The target is a lipid/polyisoprenoid-binding YceI-like domain-containing protein from Cytophagia.

Target sequence: MRTLRIITSALFLVFVVQAEAQEKYEIVDGSGYLVISGKSNTSEWMLKSNQLKGDAQILMNGDQLQHLSRVIVNIDAKTIKNAENKRMTKKAQSVLLTEDNPLVTFFAYGFSQLNDEPMQMHGNLYMAGKNVDLLFTFSTRMQDEIVWIVATAESKFSAFGLEPPTDFGGAVQCEDDLKIEVQLPLVKANDIK

Starting binder sequence: DEEEETEGTIELEVDKSTYEVLKRMKSFYVMVGPREVLKIHIEEYKKDGDLHRIRARYRRIPL

Here is the predicted structure of the unmutated complex.
Amino acid sequence: MRTLRIITSALFLVFVVQAEAQEKYEIVDGSGYLVISGKSNTSEWMLKSNQLKGDAQILMNGDQLQHLSRVIVNIDAKTIKNAENKRMTKKAQSVLLTEDNPLVTFFAYGFSQLNDEPMQMHGNLYMAGKNVDLLFTFSTRMQDEIVWIVATAESKFSAFGLEPPTDFGGAVQCEDDLKIEVQLPLVKANDIK
Amino acid sequence: DEEEETEGTIELEVDKSTYEVLKRMKSFYVMVGPREVLKIHIEEYKKDGDLHRIRARYRRIPL
């Protein structure tokens, strides 16, 4: 009774290269952001958090991204809010089930498609107690030794098992579609000291 | 079709921060090639000193 371990060529290459080349980068504390946005029958809405924590495994060659193999971003769910709209913030916290699910996590691991424009990577967004696969389109830039990753993805409330929210007795009805935008400023872990 | 290598078992050894994330998710997605995603369902978590091991089942998700 032996369990067959299956390692694809792509996954095997990632392990070997990561062991020798890639470095850990950490999110610059208090910097970067996550935006979740969408539409309703009356307006566009958005929620933002600028309190992202996490790290990534990255290989850079000068200003050029060579590999991006593992990303972890953790966000306190209650920081995902509209600072200018307390009603919207309270509704969002209820819809996203933040009381029982206080941590939103983005996790990506494995192969990233860097040869195309735009660059793409599949990732996991754990939110409201559900883990959803998202295809992120992203780019990178370097400024003052900070690697910025700018990424977008599309999803739906229903992908998380959620109903699009309503307000004012149904007069406001959100569409199912969601847009997710992320900016991650990253520095080498040893350079933070 | 005749594609039969769509499921299997995998063992992973991960660092602590990855281990803590995966314990919350219970299942997760890994991109293993340009158009290949595996959905991994975690069956066992084993901590052996500093080593964090995961035994899991996977399913290949066609894209």

Every structure and every effect on binding described here comes from computation rather than measurement.

## Candidate 1: positions 13 and 25

The binder mutations Glu13Gln and Met25Leu leave the predicted stability of the complex essentially unchanged. Met25, in the binder's helix, lies against target Thr105, Phe107, Asn124 and Asn131, whereas the shorter leucine keeps only Phe107. Gln13 just grazes target Tyr109, and binder Tyr58 picks up target Ile7. The lost contacts may matter little, or the gains may offset them. The starting sequence remains the working design.

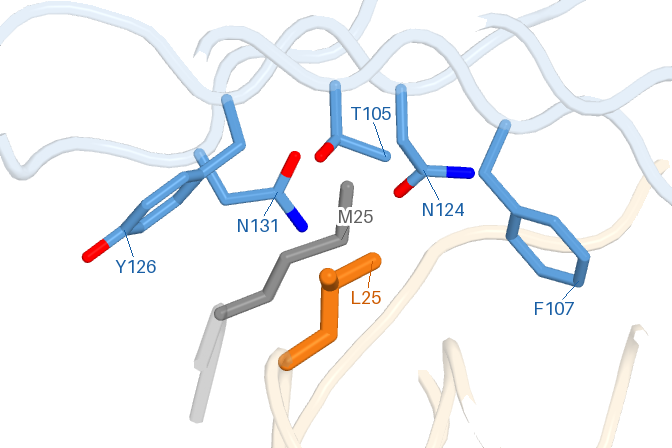
Met25Leu near target Thr105, Phe107 and Asn131, with the old side chain gray, the new one orange and target residues blue. The close-ups each come from a single predicted structure, whose polar contacts are dashed; the discussion ignores those that don't recur across predictions.

## Candidate 2: positions 11, 25 and 32

Glu11Met, Met25Gln and Val32Tyr are strongly disfavored by the calculation. No reliable binding arrangement emerges, so there are no new contacts to inspect. Glutamine would put a polar amide where Met25 covers target Phe107, a plausible cost. However, the other mutations cannot be excluded, even though Glu11 has no steady contact and Val32 only brushes target Phe111.

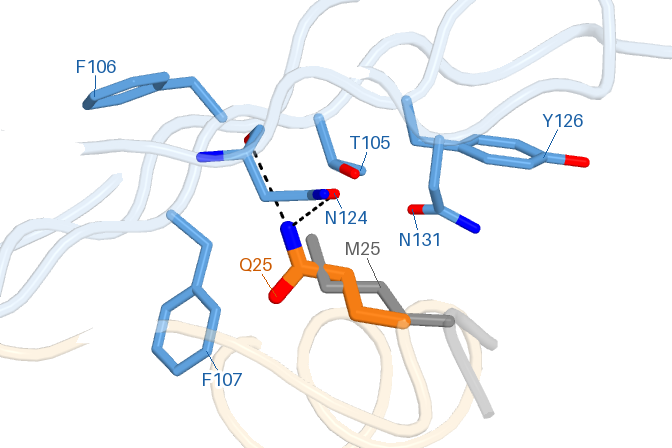
Met25Gln beside target Thr105, Phe107, Asn124 and Asn131.

## Candidate 3: positions 24 and 60

Together, Arg24Met and Arg60Thr are predicted to destabilize the complex. From the helix, Arg24 hydrogen-bonds to target Asn74 and Thr105. Methionine rests against target Leu103 and Thr105 but cannot replace those bonds, and binder Met31 also loses its backbone pairing with target Tyr109. Position 60 makes no lasting contact either way, so these losses are the likelier explanation.

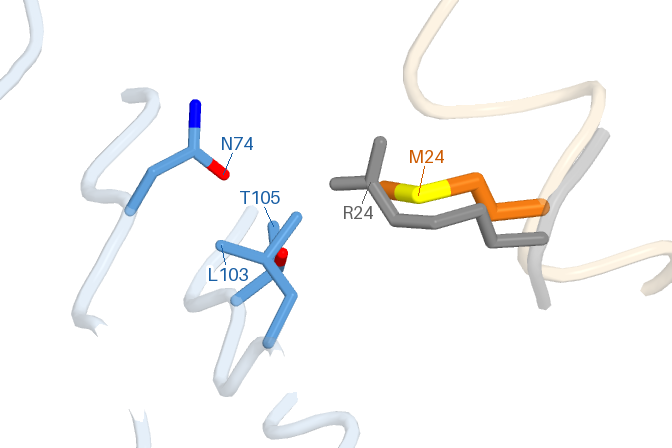
Arg24Met with target Asn74, Leu103 and Thr105.

## Candidate 4: positions 11, 22 and 37

The calculation heavily disfavors Glu11Met, Leu22Lys and Val37Tyr, and cannot place the binder with confidence. Lysine brings a charge to the spot where Leu22 meets target Phe107, while tyrosine adds bulk where Val37, in the third strand, meets target His122. Either could be disruptive, but Glu11Met also appears in candidate 2, so the cause stays open.

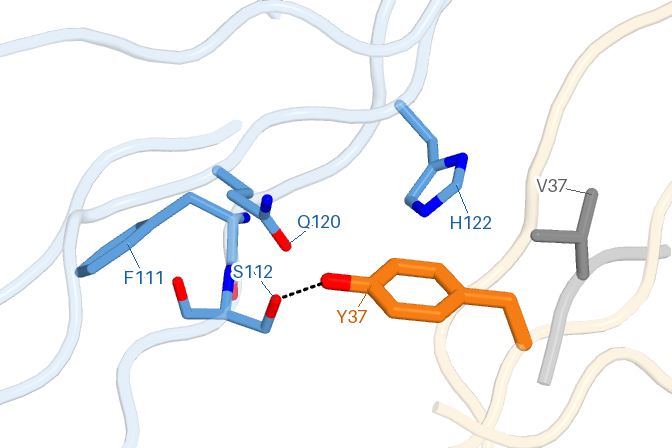
Val37Tyr near target Phe111 and His122.

## Candidate 5: positions 22, 30 and 58

With Leu22Phe, Val30Ala and Tyr58Asp, the complex is predicted to be less stable. The binder shifts, and Phe22 reaches target Tyr109 as well as Phe107. Ala30, in the second strand, still touches Tyr109 but offers less nonpolar surface than valine. That loss may outweigh the added contact, although Asp58, which does not engage the target, could also unsettle the binder's own fold.

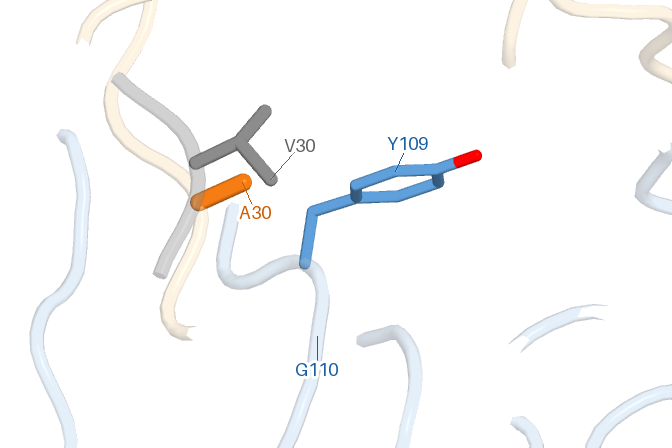
Val30Ala beside target Tyr109 and Gly110.

## Candidate 6: positions 29 and 31

Tyr29Trp and Met31Gln are favored by the calculation. Both sit in the second strand and preserve its backbone hydrogen bonds, from position 29 to target Asn124 and from position 31 to target Tyr109 and Phe111. Tryptophan's broader ring spreads over target Asn131, Val132 and Asp133, where tyrosine covered Asn124 and Asp133. Glutamine trades methionine's packing on target Phe111 and His122 for a hydrogen bond to the His122 backbone. Either change could supply the gain, and both enter the working design.

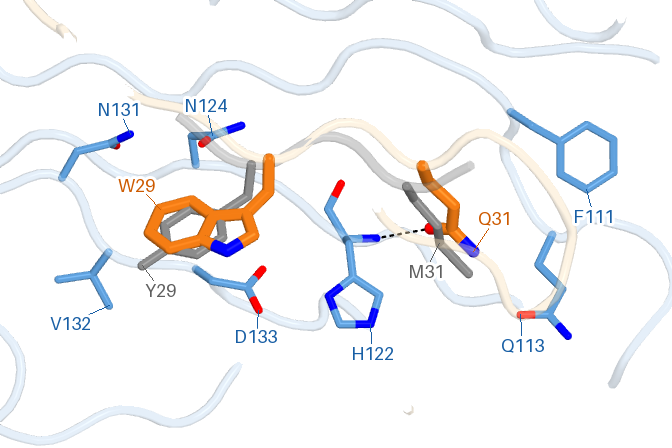
Tyr29Trp and Met31Gln among target Phe111, His122, Asn124 and Asp133.

## Candidate 7: positions 24, 25 and 30

Arg24Ile, Met25Leu and Val30Phe are predicted to stabilize the complex further. The binder shifts, and Ile24 settles against target Tyr126, giving up arginine's hydrogen bonds. Leu25 touches target Phe107, Tyr126 and Asn131 and forms a backbone hydrogen bond to Asn131. Phe30 covers target Gly110 as well as Tyr109, and glycine's lack of a side chain may leave room for the ring.

Nearby, binder Ser27 gains a hydrogen bond to target Asn131 and binder Phe28 reaches Tyr109. Trp29 exchanges target Asn131 and Val132 for His122, while Gln31 loses its bond to His122. Since Met25Leu brings no net gain in candidate 1, the benefit probably involves the other mutations or their combination. All three join the working design.

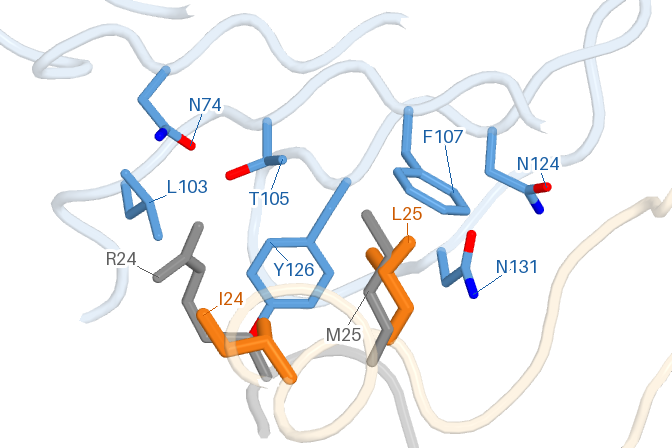
Arg24Ile and Met25Leu near target Thr105, Phe107, Tyr126 and Asn131.

## Candidate 8: positions 13, 28 and 30

Glu13Asp, Phe28Lys and Phe30Tyr are sharply disfavored, leaving no dependable model of the complex. Glu13 only skims the target, but Phe28 lies against target Phe107 and Tyr109, where a charged lysine would be poorly accommodated. The hydroxyl of Tyr30 might also need a partner it cannot find. Without a trustworthy structure, both explanations are tentative.

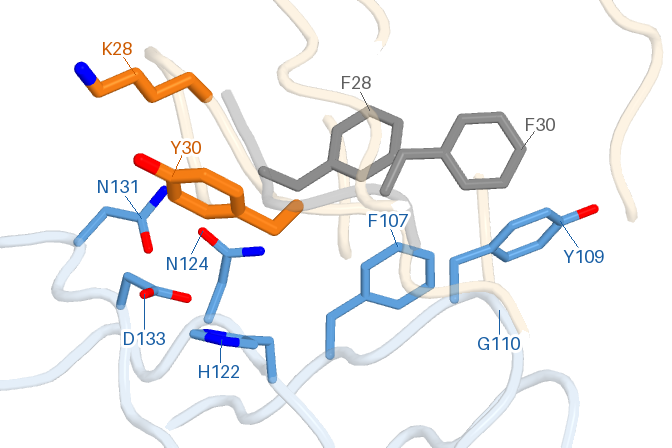
Phe28Lys and Phe30Tyr near target Phe107, Tyr109 and Gly110.

## Candidate 9: positions 5, 30 and 37

A large predicted destabilization follows from Glu5Pro, Phe30Gln and Val37Ser. The binder docks differently: Gln30 has no steady contact, and Ser37 leaves target His122 and barely reaches target Ala108 and Tyr109. Pro5 loses a marginal contact with the target's N-terminus. Making two nonpolar interface residues polar probably removes packing that holds the original arrangement.

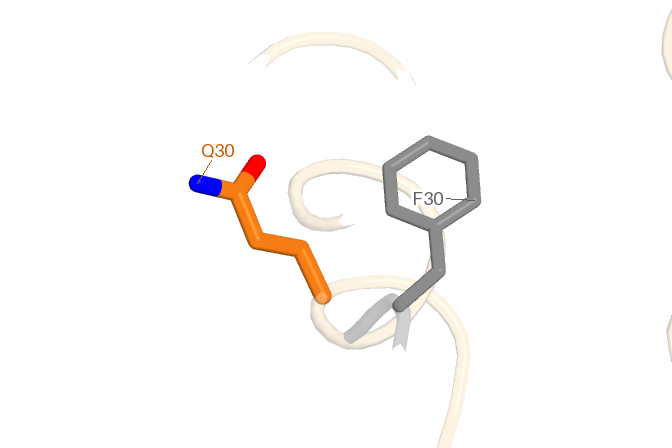
Phe30Gln, with the old binder laid onto the new pose and no target residue close enough to draw.

## Candidate 10: positions 22, 30 and 34

Leu22Phe, Phe30Val and Pro34Tyr are predicted to destabilize the complex markedly. Phe22 keeps leucine's contact with target Phe107, but Val30 no longer reaches target Gly110. In the loop, Tyr34 meets target Gln113 and Asp116 in place of Phe111, where proline rested. The binder shifts, losing the hydrogen bonds that Leu25 and Ser27 gained with target Asn131. Both Phe30 and Pro34 may help seat the strand, though this candidate cannot separate them.

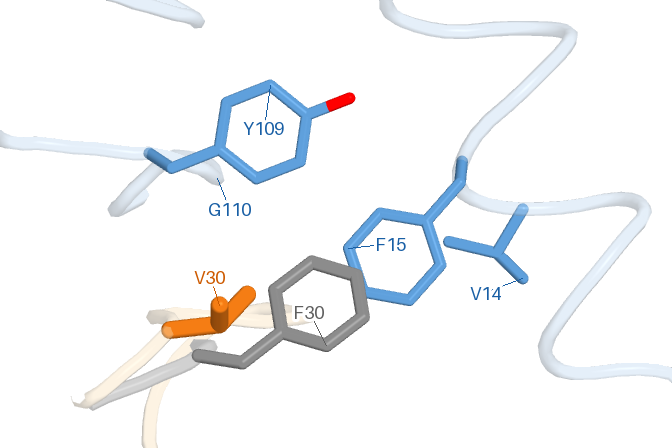
Phe30Val near target Tyr109 and Gly110.

## Candidate 11: positions 5, 8 and 15

The calculation strongly disfavors Glu5Gly, Gly8Ile and Asp15Met. Positions 5 and 8 give up only glancing contacts, whereas Asp15, just before the helix, has a salt bridge with target Arg70 to lose. Uncharged methionine lies against target Glu20 instead. Binder Ser17 hydrogen-bonds to Arg70 in the shifted complex, apparently without making up the difference. The missing charge pair is a likely cause, though replacing Gly8 could also strain the first strand.

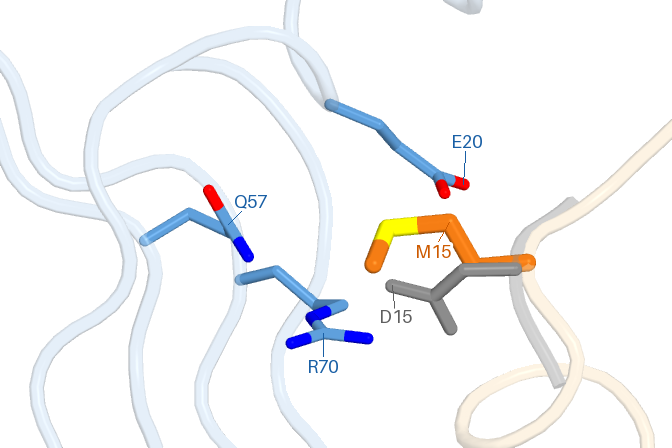
Asp15Met with target Glu20, Gln57 and Arg70.

## Candidate 12: positions 25 and 30

Leu25Met and Phe30Ile are disfavored relative to the working design. Methionine regains target Thr105 and Asn124 but loses Tyr126 and the backbone bond to Asn131. Isoleucine touches target Leu13 and Tyr109 but misses Gly110. As the binder shifts, Phe28 also parts from Tyr109. Both new side chains are hydrophobic, which suggests that shape matters here as well as nonpolar character.

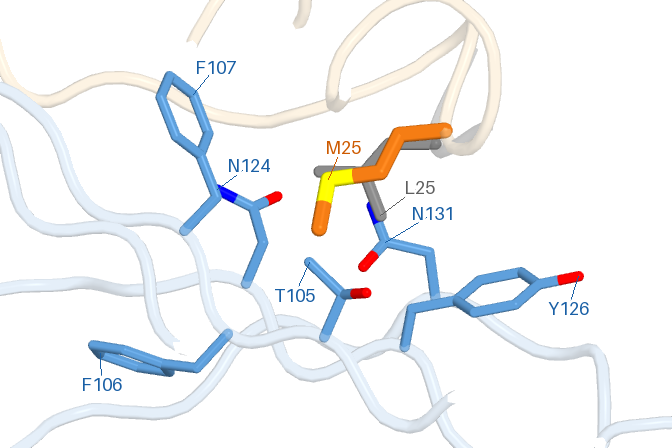
Leu25Met among target Thr105, Phe107, Asn124, Tyr126 and Asn131.

## Candidate 13: positions 3, 25 and 30

Glu3Asp, Leu25Glu and Phe30Met bring a steep drop in predicted stability. Position 3 stays clear of the target. Glu25 retains only target Tyr126, losing Phe107 and Asn131, and Met30 holds target Tyr109 without Gly110. A carboxylate is costly to remove from water, so it probably suits this aromatic surface poorly, although the lost ring at position 30 may contribute too.

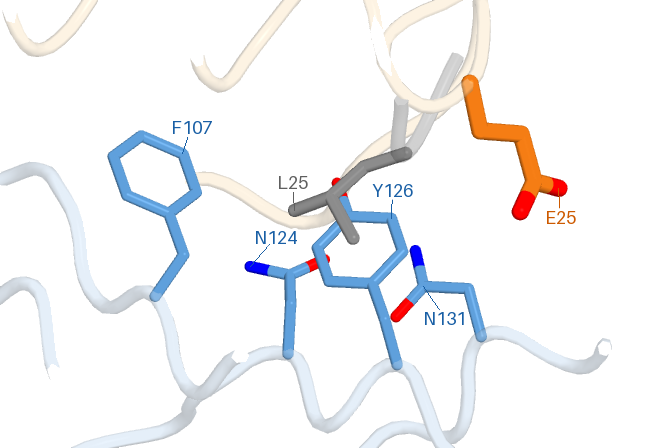
Leu25Glu near target Phe107, Tyr126 and Asn131.

## Candidate 14: positions 7, 11 and 28

Glu7Arg, Glu11Asp and Phe28Asn are heavily disfavored by the calculation. Only position 28 contacts the target steadily, and the small, polar asparagine touches target Phe107 and Asn124 rather than spanning Phe107 and Tyr109. In the shifted complex, binder Phe30 loses target Gly110 and Pro34 loses target Phe111. This suggests that Phe28 helps position the whole strand, though indirect effects from the first strand remain possible.

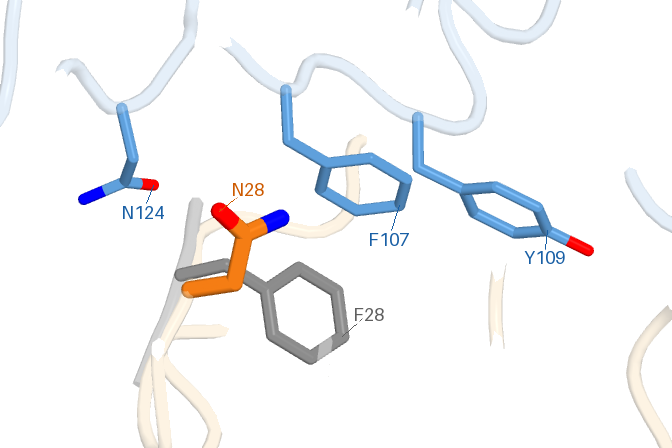
Phe28Asn with target Phe107, Tyr109 and Asn124.

## Candidate 15: positions 5, 13 and 17

The calculation is indifferent to Glu5Pro, Glu13Gln and Ser17Glu. All three original residues lie at the fringe of the interface. Glu17 forms a salt bridge with target Lys24, but an exposed charge pair competes with water and may add little. The tolerance of Glu5Pro here points toward the other two mutations in candidate 9. The working design is unchanged.

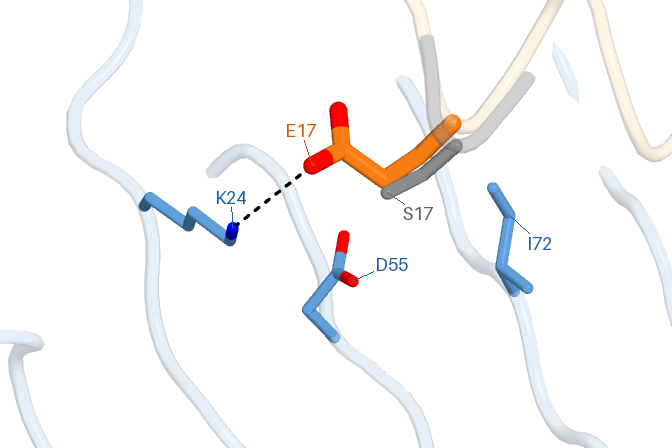
Ser17Glu near target Lys24, Asp55 and Ile72.

## Candidate 16: positions 11, 28 and 30

Glu11Leu, Phe28Trp and Phe30Trp are predicted to destabilize the complex greatly. Leu11 has no steady contact. Despite their size, the tryptophans reach fewer residues: Trp28 keeps only target Phe107, and Trp30 only target Tyr109. Binder Gln31 loses its backbone pairing with target Phe111, and Pro34 loses that residue too. The larger rings may be pushing the strand out of place.

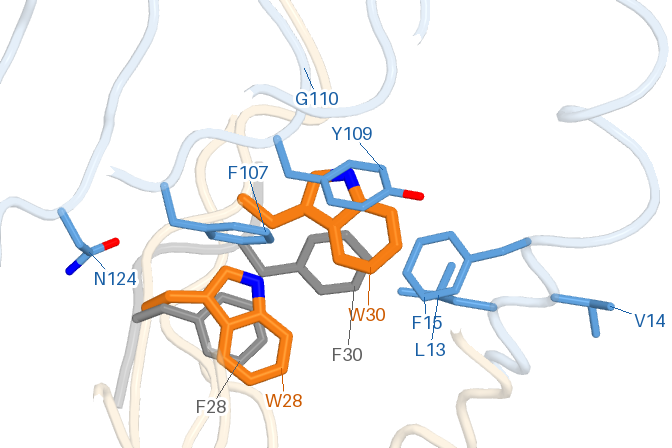
Phe28Trp and Phe30Trp near target Phe107, Tyr109 and Gly110.

## What the target wants

The best design is candidate 7, which carries Arg24Ile, Met25Leu, Tyr29Trp, Val30Phe and Met31Gln. Its interface is modelled with confidence, and the calculation strongly favors it over the start.

Final sequence: DEEEETEGTIELEVDKSTYEVLKILKSFWFQVGPREVLKIHIEEYKKDGDLHRIRARYRRIPL

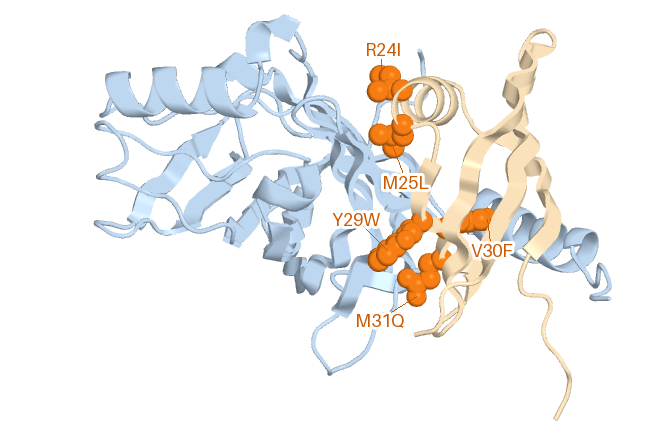
The final complex, with the target pale blue, the binder pale orange and side chains that differ from the start as orange spheres.

The predictions favor nonpolar cover for the target's Phe107, Tyr109 and Tyr126. The binder's helix supplies Val21, Leu22, Ile24 and Leu25, and its second strand adds Phe28 and Phe30. Phenylalanine appears to fit both strand positions best, since every candidate replacing either is disfavored, though always alongside other mutations.

That strand also needs to keep its backbone hydrogen bonds: Ser27 to target Asn131, Trp29 to target Asn124, and Gln31 to target Tyr109 and Phe111. Around it, the favored design places a broad ring at position 29 against target His122 and Asp133, and compact nonpolar residues at 34 and 37 against target Phe111 and His122. Binder Asp15 and Thr18 give target Arg70 polar partners, while binder Lys39 pairs with Asp133.

The predictions argue against polar or charged side chains at binder positions 22, 25, 28 and 30, tryptophans at both 28 and 30, and removal of the charge at 15. Extra contacts at the rim seem to offer little compared with a closely fitted nonpolar core and intact strand pairing.